# A minibinder for a GatB/YqeY domain protein

The target is a GatB/YqeY domain-containing protein from a Leptospiraceae bacterium, and the sequence used here may be just one domain of it.

Target sequence: MGQLQDKIEADLRHALKNRLQQELATLRLLKSDLQYELTKDGSSEMDDEQVKVVLKRAVKKRRESIEQFEKAGKTEQAAQEQAELEIIERYLPAAVSAAEVERLVDEVCASVNPTGPSDMGKVMGAVMGKLKGQNVEGKLVKDLVQKKLQTL

Its site is mostly helical. One stretch includes Arg28, Leu29, Ser32 and Tyr36, another runs from Lys61 past Phe69 to Lys74 in a loop, and Glu81 and Glu84 add negative charge.

The starting binder has 71 residues and meets the site through its first helix.

Starting sequence: RVDYSNLSPDQLETLALTYRSMARVEYARSILTGAHDAARRYLRRLRDVIRRHPDPAQRAELQAQADRILR

Folding the sequences together gives this model.
Amino acid sequence: MGQLQDKIEADLRHALKNRLQQELATLRLLKSDLQYELTKDGSSEMDDEQVKVVLKRAVKKRRESIEQFEKAGKTEQAAQEQAELEIIERYLPAAVSAAEVERLVDEVCASVNPTGPSDMGKVMGAVMGKLKGQNVEGKLVKDLVQKKLQTL
Amino acid sequence: RVDYSNLSPDQLETLALTYRSMARVEYARSILTGAHDAARRYLRRLRDVIRRHPDPAQRAELQAQADRILR
């Protein structure tokens, strides 16, 4: 059994004991998602990589909802989604900042020497390869690579 | 119709949280079009689960949450 699944279960027990209601609700839903994924694959246990897939999917769903609610001026709904997102993100590596992605894009471009936007696929592939296993939104990477290539 | 008759209170609460999450996702997805049919289907399921919960205080809390989703 992976360390992430053990930590989530321990934190669920802590939230129950200390009556942390929003955390408890979020972790119970997350545990249900993990159990569904386990039965779908026919596996008896999940390693940390399998847990991260479930966590990243949960994070992505909430980020999409936040975006839609903010566009519609639904600030309280967006804040509710953000609070749950922060609980889930505790189990992923720290999100890679835009500044860190920009530095990586600059480093990759120095190595690859792209000539412009036509090299998008080459640069994206190299950047995503260096970000393997890290918590980063694909749209952020895409936007920053595109911005960099437009300056060349 | 889903049969909830053999679910424990804990299982009912987990299922309610699942339907609440699904309703919120579908509401967000349809916020610009205003076509909330999918969100309303999950809300209906959520309300069905809530009615099965044996604890009146928990039913009231979950119902208050359900009522806020499309607000």

Every structure and binding effect described here comes from computation, with no laboratory measurement behind it. Each candidate edits the working design, the best binder so far, and is compared with it.

## The first helix and its charged contacts

We begin with M22Q, at a methionine in the binder's first helix that makes no lasting target contact. The predicted effect is positive, and this becomes the working design. Gln22 also stays clear of the target, so contacts do not explain the gain.

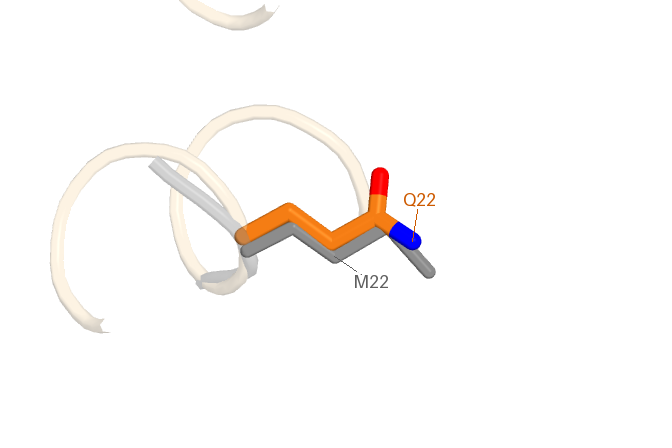
The M22Q edit, with no target residue near enough to draw; close-ups show old side chains in gray, new ones in orange and target residues in blue. Throughout, dashed lines are the polar contacts of just the one model drawn; the text goes by what most predictions agree on, which may be fewer bonds.

D10I and L17W come together. Binder Asp10 forms a salt bridge with target Arg28, while Leu17 lies against target Ala25 and Arg28. The candidate scores below the working design. Trp17 spreads across target Arg28, Leu29 and Ser32, but Ile10 makes no steady contact, and binder Glu13 also loses its bridge to Arg28. The added surface may not repay the lost charge pairing.

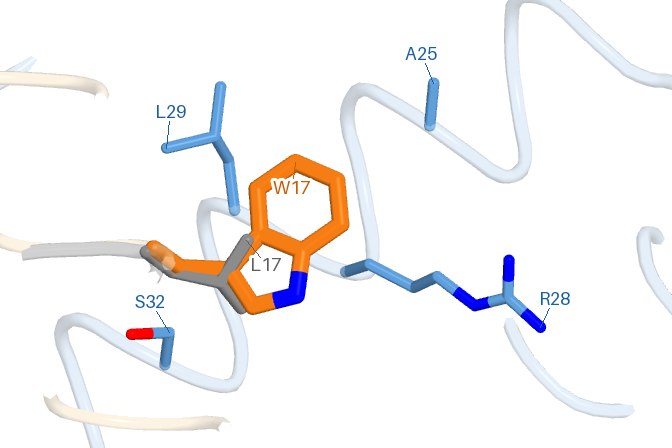
L17W beside target Ala25, Arg28, Leu29 and Ser32, with the old binder laid onto the new pose.

The next candidate combines S21E, A28H and R71H. Binder Ser21 grazes target Leu29, Ala28 sits against target Ser65 and Phe69, and the terminal Arg71 makes backbone hydrogen bonds with target Lys74 and Gln77. A large predicted loss follows, and the binder can no longer be placed reliably. Histidine may crowd the space alanine occupied, though any of the edits could be responsible.

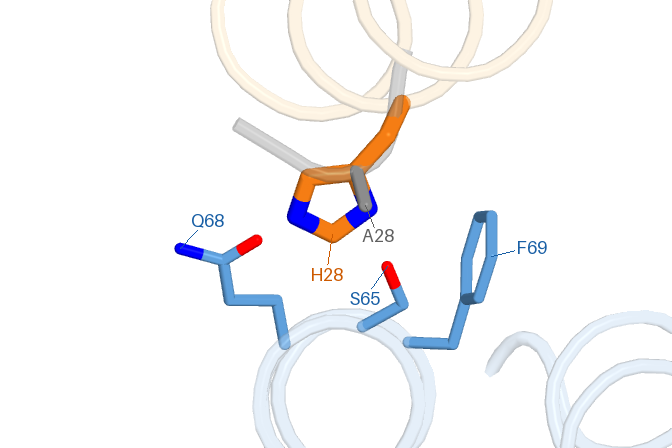
A28H with target Ser65, Gln68 and Phe69.

E13R and R24K both alter charged contacts. Binder Glu13 pairs with target Arg28, and Arg24 bridges target Glu81 and Glu84 despite the like charge of target Arg62 nearby. The pair is expected to hurt badly. No dependable binding geometry emerges, perhaps because Arg13 would repel Arg28, or because lysine lacks arginine's broad hydrogen-bonding tip.

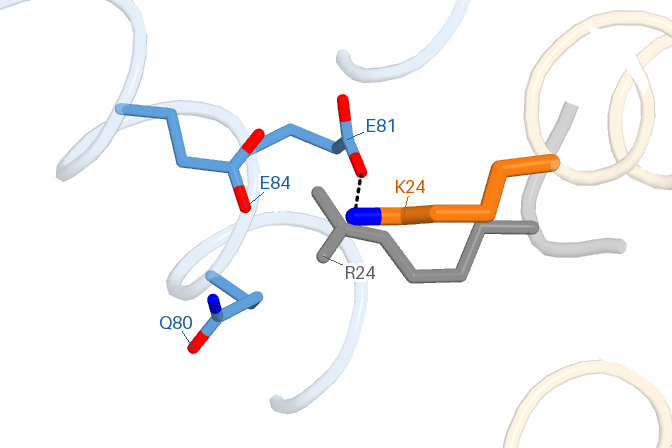
R24K with target Gln80, Glu81 and Glu84.

R20K with R24H replaces both binder arginines at this acidic patch, where Arg20 pairs with target Glu84 and Arg24 with Glu81 and Glu84. The predicted effect is strongly negative, and again the binder's placement is uncertain. Histidine is short and mostly uncharged, and lysine at position 20 may be unable to compensate.

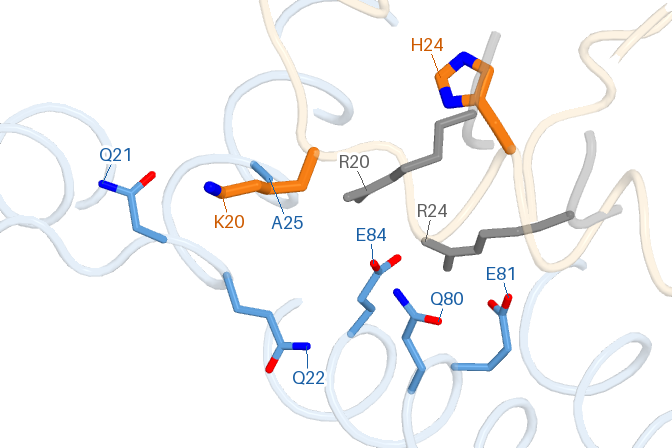
R24H and R20K laid onto the earlier pose, near target Gln21, Gln22, Ala25, Gln80, Glu81 and Glu84.

## The face that meets target Lys61 to Glu84

V25F and I31V change binder Val25, which touches target Lys61, and Ile31, which rests against target Gln68, Ala72 and Lys74. The result is a predicted gain, and both edits are carried forward. Phe25 reaches target Glu64 as well as Lys61, while Val31 keeps isoleucine's partners. The ring may help by covering the nonpolar stems of those charged side chains, but neither edit is tested alone.

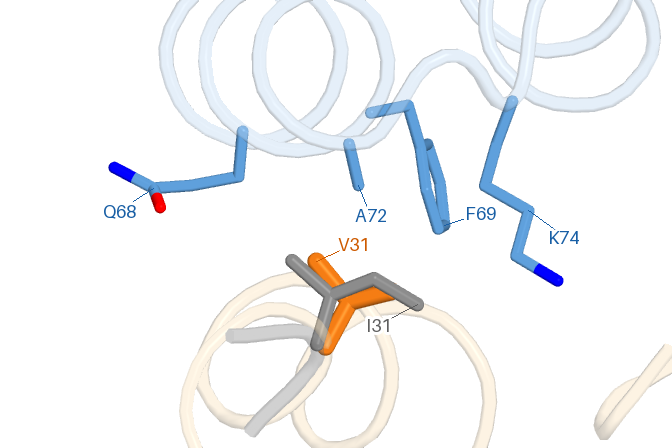
I31V among target Gln68, Phe69, Ala72 and Lys74.

With R24L and R29Y, the binder replaces Arg24, still bridging target Glu81 and Glu84, and Arg29, which brushes target Glu64. This scores far below the working design. Leu24 settles against target Phe69 and Gln77, Tyr29 finds no steady partner, and binder Phe25 loses target Glu64. Removing two positive charges from an acidic neighbourhood is a plausible cause.

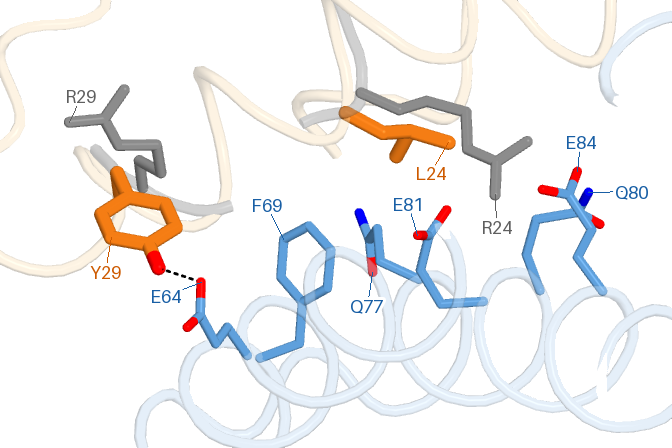
R24L and R29Y with target Glu64, Phe69, Gln77, Gln80, Glu81 and Glu84.

Next come D10Y, R24N and V31Q. Binder Asp10 now only skims target Arg28, Arg24 holds its glutamate bridges, and Val31 meets target Gln68, Ala72 and Lys74. The predicted effect is about neutral, so the working design stays. Tyr10 lies against Arg28 and makes a backbone hydrogen bond with it, Asn24 only grazes target Phe69 and Glu81, and Gln31 trades Gln68 for Phe69. Binder Arg20 regains its bridge to Glu84. These new contacts may offset the loss of Arg24, which is evidently replaceable in some settings.

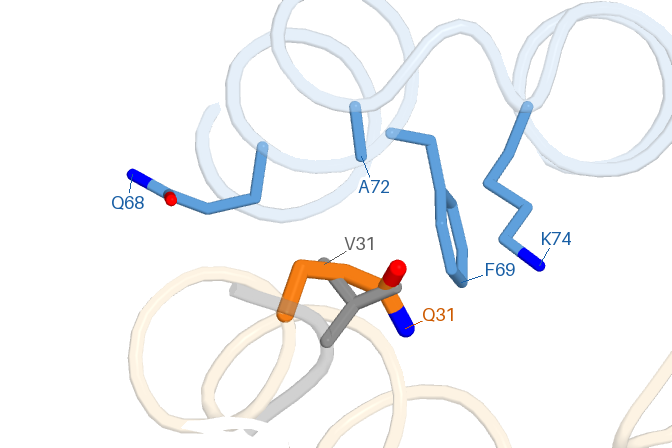
V31Q with target Gln68, Phe69, Ala72 and Lys74.

## Around target Leu29, Tyr36 and Phe69

T18V and T33S involve two binder threonines. Thr18 lightly touches target Leu29 and Ser32, and Thr33 has no steady partner. The pair is expected to help and enters the working design. Val18 fits against target Ser32 and Tyr36, while Ser33 stays free. Nearby, binder Thr14, Leu15 and Leu17 gain contact with target Ser32, Tyr36 and Leu29, respectively. Swapping a hydroxyl for a methyl at position 18 probably seats this stretch better, although its effect is not isolated.

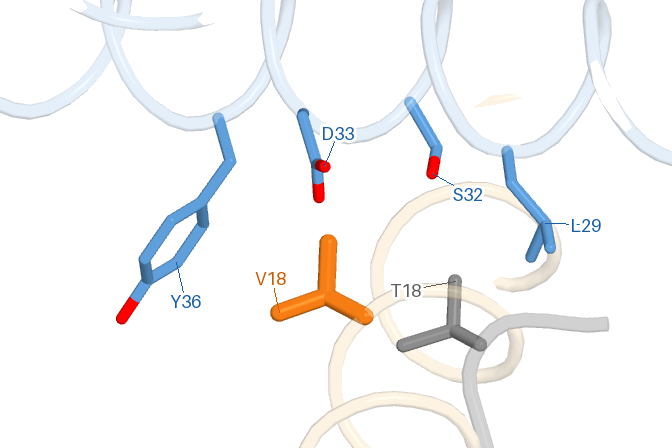
T18V with target Leu29, Ser32, Asp33 and Tyr36.

R20W, F25L and V31I act along the same helix. Binder Arg20 is in slight contact with target Leu29, Phe25 covers target Lys61 and Glu64, and Val31 adjoins target Gln68, Ala72 and Lys74. The candidate scores about level and is set aside. Trp20 lies against Leu29 and Ile31 adds Phe69, but Leu25 loses Glu64, so gains and losses may cancel.

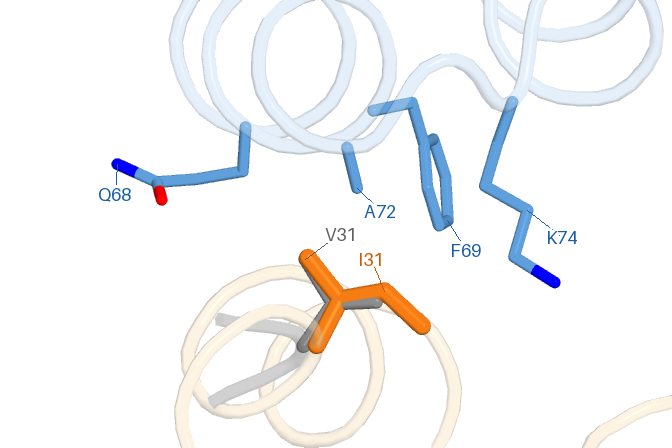
V31I with target Gln68, Phe69, Ala72 and Lys74.

F25I and A28G trim binder Phe25, over target Lys61 and Glu64, and Ala28, against target Ser65 and Phe69. The predicted loss is large. Ile25 meets Lys61 and Arg62, while Gly28 retains only faint contacts, and binder Leu15 and Val18 lose target Tyr36. Glycine removes a well-placed methyl and tends to loosen helices, which makes it a likely contributor.

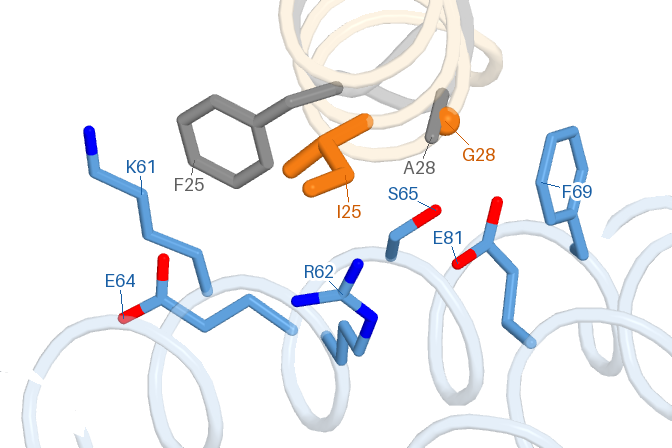
F25I and A28G with target Lys61, Arg62, Glu64, Ser65, Phe69 and Glu81.

Another candidate carries V18F, R24H and R71W. Binder Val18 contacts target Ser32 and Tyr36, Arg24 bridges target Glu81 and Glu84, and Arg71 now has no lasting contact. The predicted effect is negative. Phe18 keeps only Tyr36, His24 touches target Phe69 and hydrogen-bonds to Glu81, and Trp71 stays free. Both a poorer fit at position 18 and the missing salt bridges could matter.

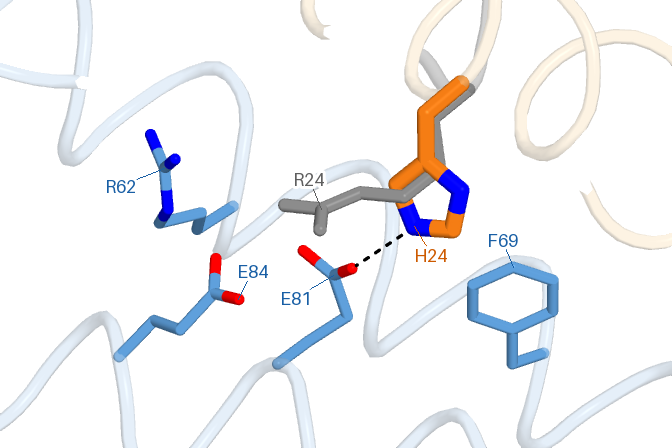
R24H with target Arg62, Phe69, Glu81 and Glu84.

R20Y, A57G and R71Q change binder Arg20, at the fringe of target Leu29, along with Ala57 in the third helix and Arg71, neither in steady contact. This candidate scores above the working design and replaces it. Tyr20 rests against Leu29 and binder Val31 picks up target Phe69, while Gly57 and Gln71 remain unengaged. An aromatic ring plausibly suits leucine, though tryptophan made that contact in a candidate with no net gain, and the other edits may contribute.

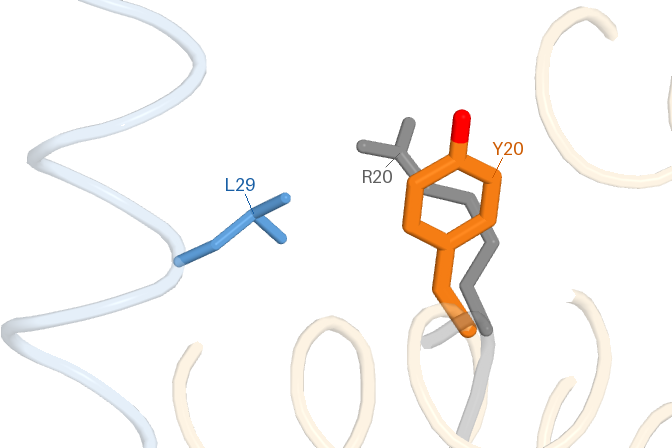
R20Y beside target Leu29.

T14S, Y20A and A28R each replace a contact residue. Binder Thr14 touches target Ser32 and hydrogen-bonds to Gln35, Tyr20 covers target Leu29, and Ala28 meets target Ser65 and Phe69. Together they are expected to hurt severely. The binder shifts, with Arg28 now bridging target Glu81 and Glu84 and hydrogen-bonding to Gln80. Ser14 merely touches Gln35, Ala20 is out of contact, and binder Leu17 loses target Arg28 and Leu29. The long arginine may not fit alanine's place, and its new bridges come with a disrupted interface.

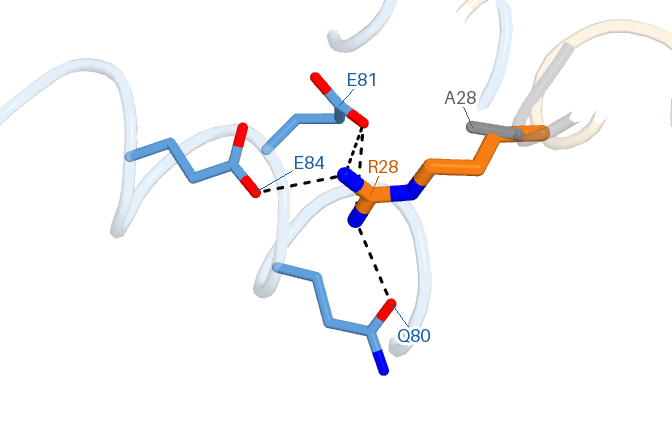
A28R with target Gln80, Glu81 and Glu84, the old binder laid onto the new pose.

## The binder's outer positions and the interface rim

Q11E and R41E put acids at binder Gln11 in the first helix and Arg41 in the second, neither of which steadily touches the target. There is no clear predicted change, and the edits are dropped. Both glutamates stay unpaired with the target, although binder Gln22 gains a hydrogen bond to target Lys61.

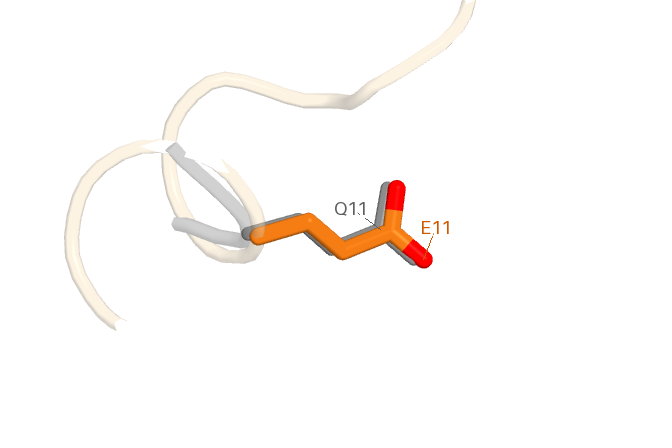
Q11E, with no target residue close enough to draw.

I50A and R52Y alter the binder's second helix, where Ile50 and Arg52 lack target partners. The candidate scores about the same and is not kept. Neither replacement engages the target, and extra contact between binder Thr14 and target Gln35 and Tyr36 brings no evident benefit.

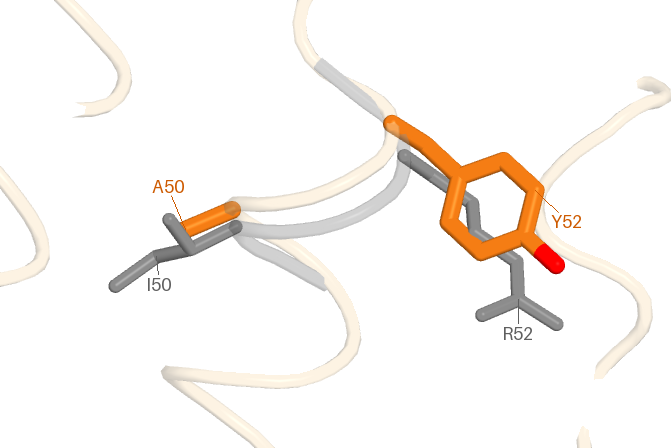
I50A and R52Y, with no target residue within drawing range.

S21V and F25Q return to binder Ser21, which skims target Leu29, and Phe25, over target Lys61 and Glu64. The predicted effect is roughly nil, leaving the working design unchanged. Val21 meets Leu29 more fully, but Gln25 keeps only Lys61 and binder Val31 loses target Phe69, possibly an even trade.

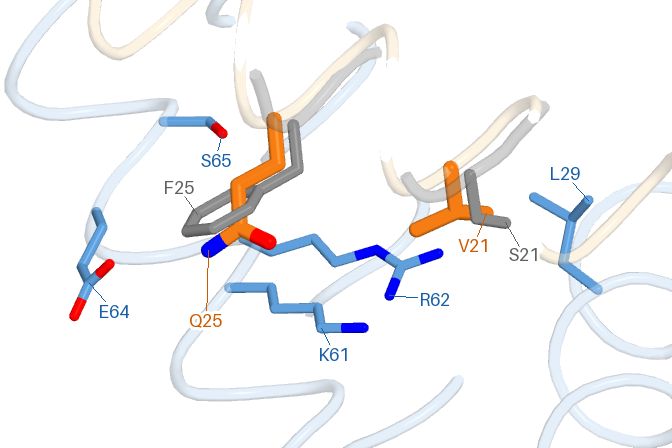
F25Q and S21V with target Leu29, Lys61, Arg62, Glu64 and Ser65.

P9A replaces a proline near the start of the binder's first helix, without lasting target contact. It is expected neither to help nor to hurt, and is not adopted. Ala9 makes no steady contact either, which probably explains the indifference.

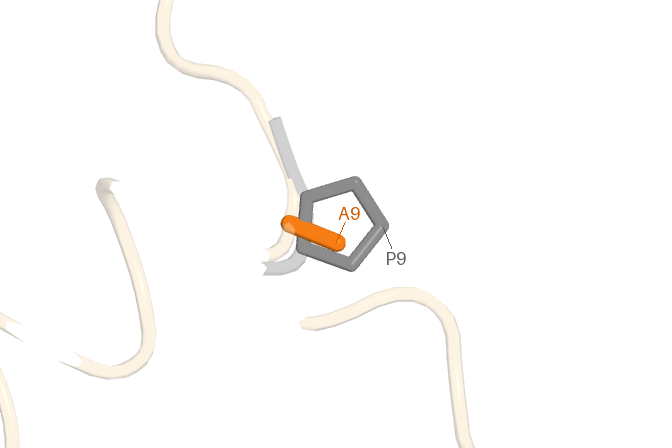
P9A, with no target residue near enough to show.

## The whole interface

The best design carries T18V, R20Y, M22Q, V25F, I31V, T33S, A57G and R71Q. It scores far above the starting binder, and its interface is predicted with confidence.

Final sequence: RVDYSNLSPDQLETLALVYYSQARFEYARSVLSGAHDAARRYLRRLRDVIRRHPDPGQRAELQAQADRILQ

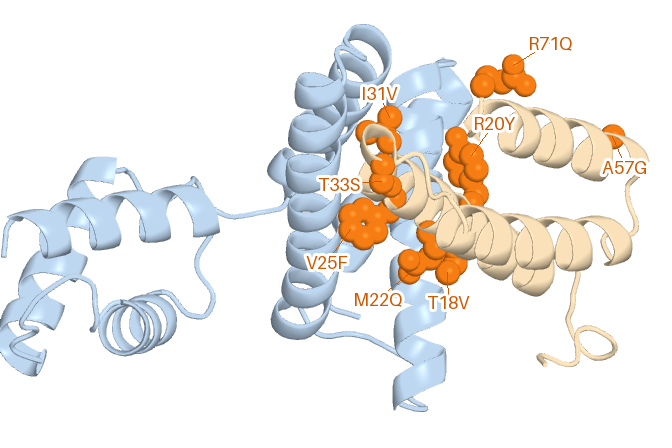
The final complex, with the target in pale blue, the binder in pale orange and side chains that differ from the start as orange spheres.

The predictions favor one helix spanning the site, though most edits came in groups, so individual preferences are inferences. At one end, binder Thr14 hydrogen-bonds to target Gln35, while Leu15, Leu17 and a compact Val18 cover target Arg28, Leu29, Ser32 and Tyr36. Tyrosine at position 20 adds cover for Leu29.

In the middle, the predictions favor binder Arg24 facing target Glu81 and Glu84, and Arg29 facing Glu64. Phe25 covers target Lys61 and Glu64, although leucine and glutamine are tolerated there alongside other edits. At the far end, binder Tyr27 and Ala28 meet target Phe69, and Val31 and Leu32 lie around target Ala72, with isoleucine or glutamine also accommodated at 31.

The main thing to avoid is replacing binder Ala28, since every candidate that does so, with a smaller or larger residue, suffers a large predicted loss. Replacing Arg24 without compensating contacts is also disfavored, and putting a positive charge opposite target Arg28 looks risky.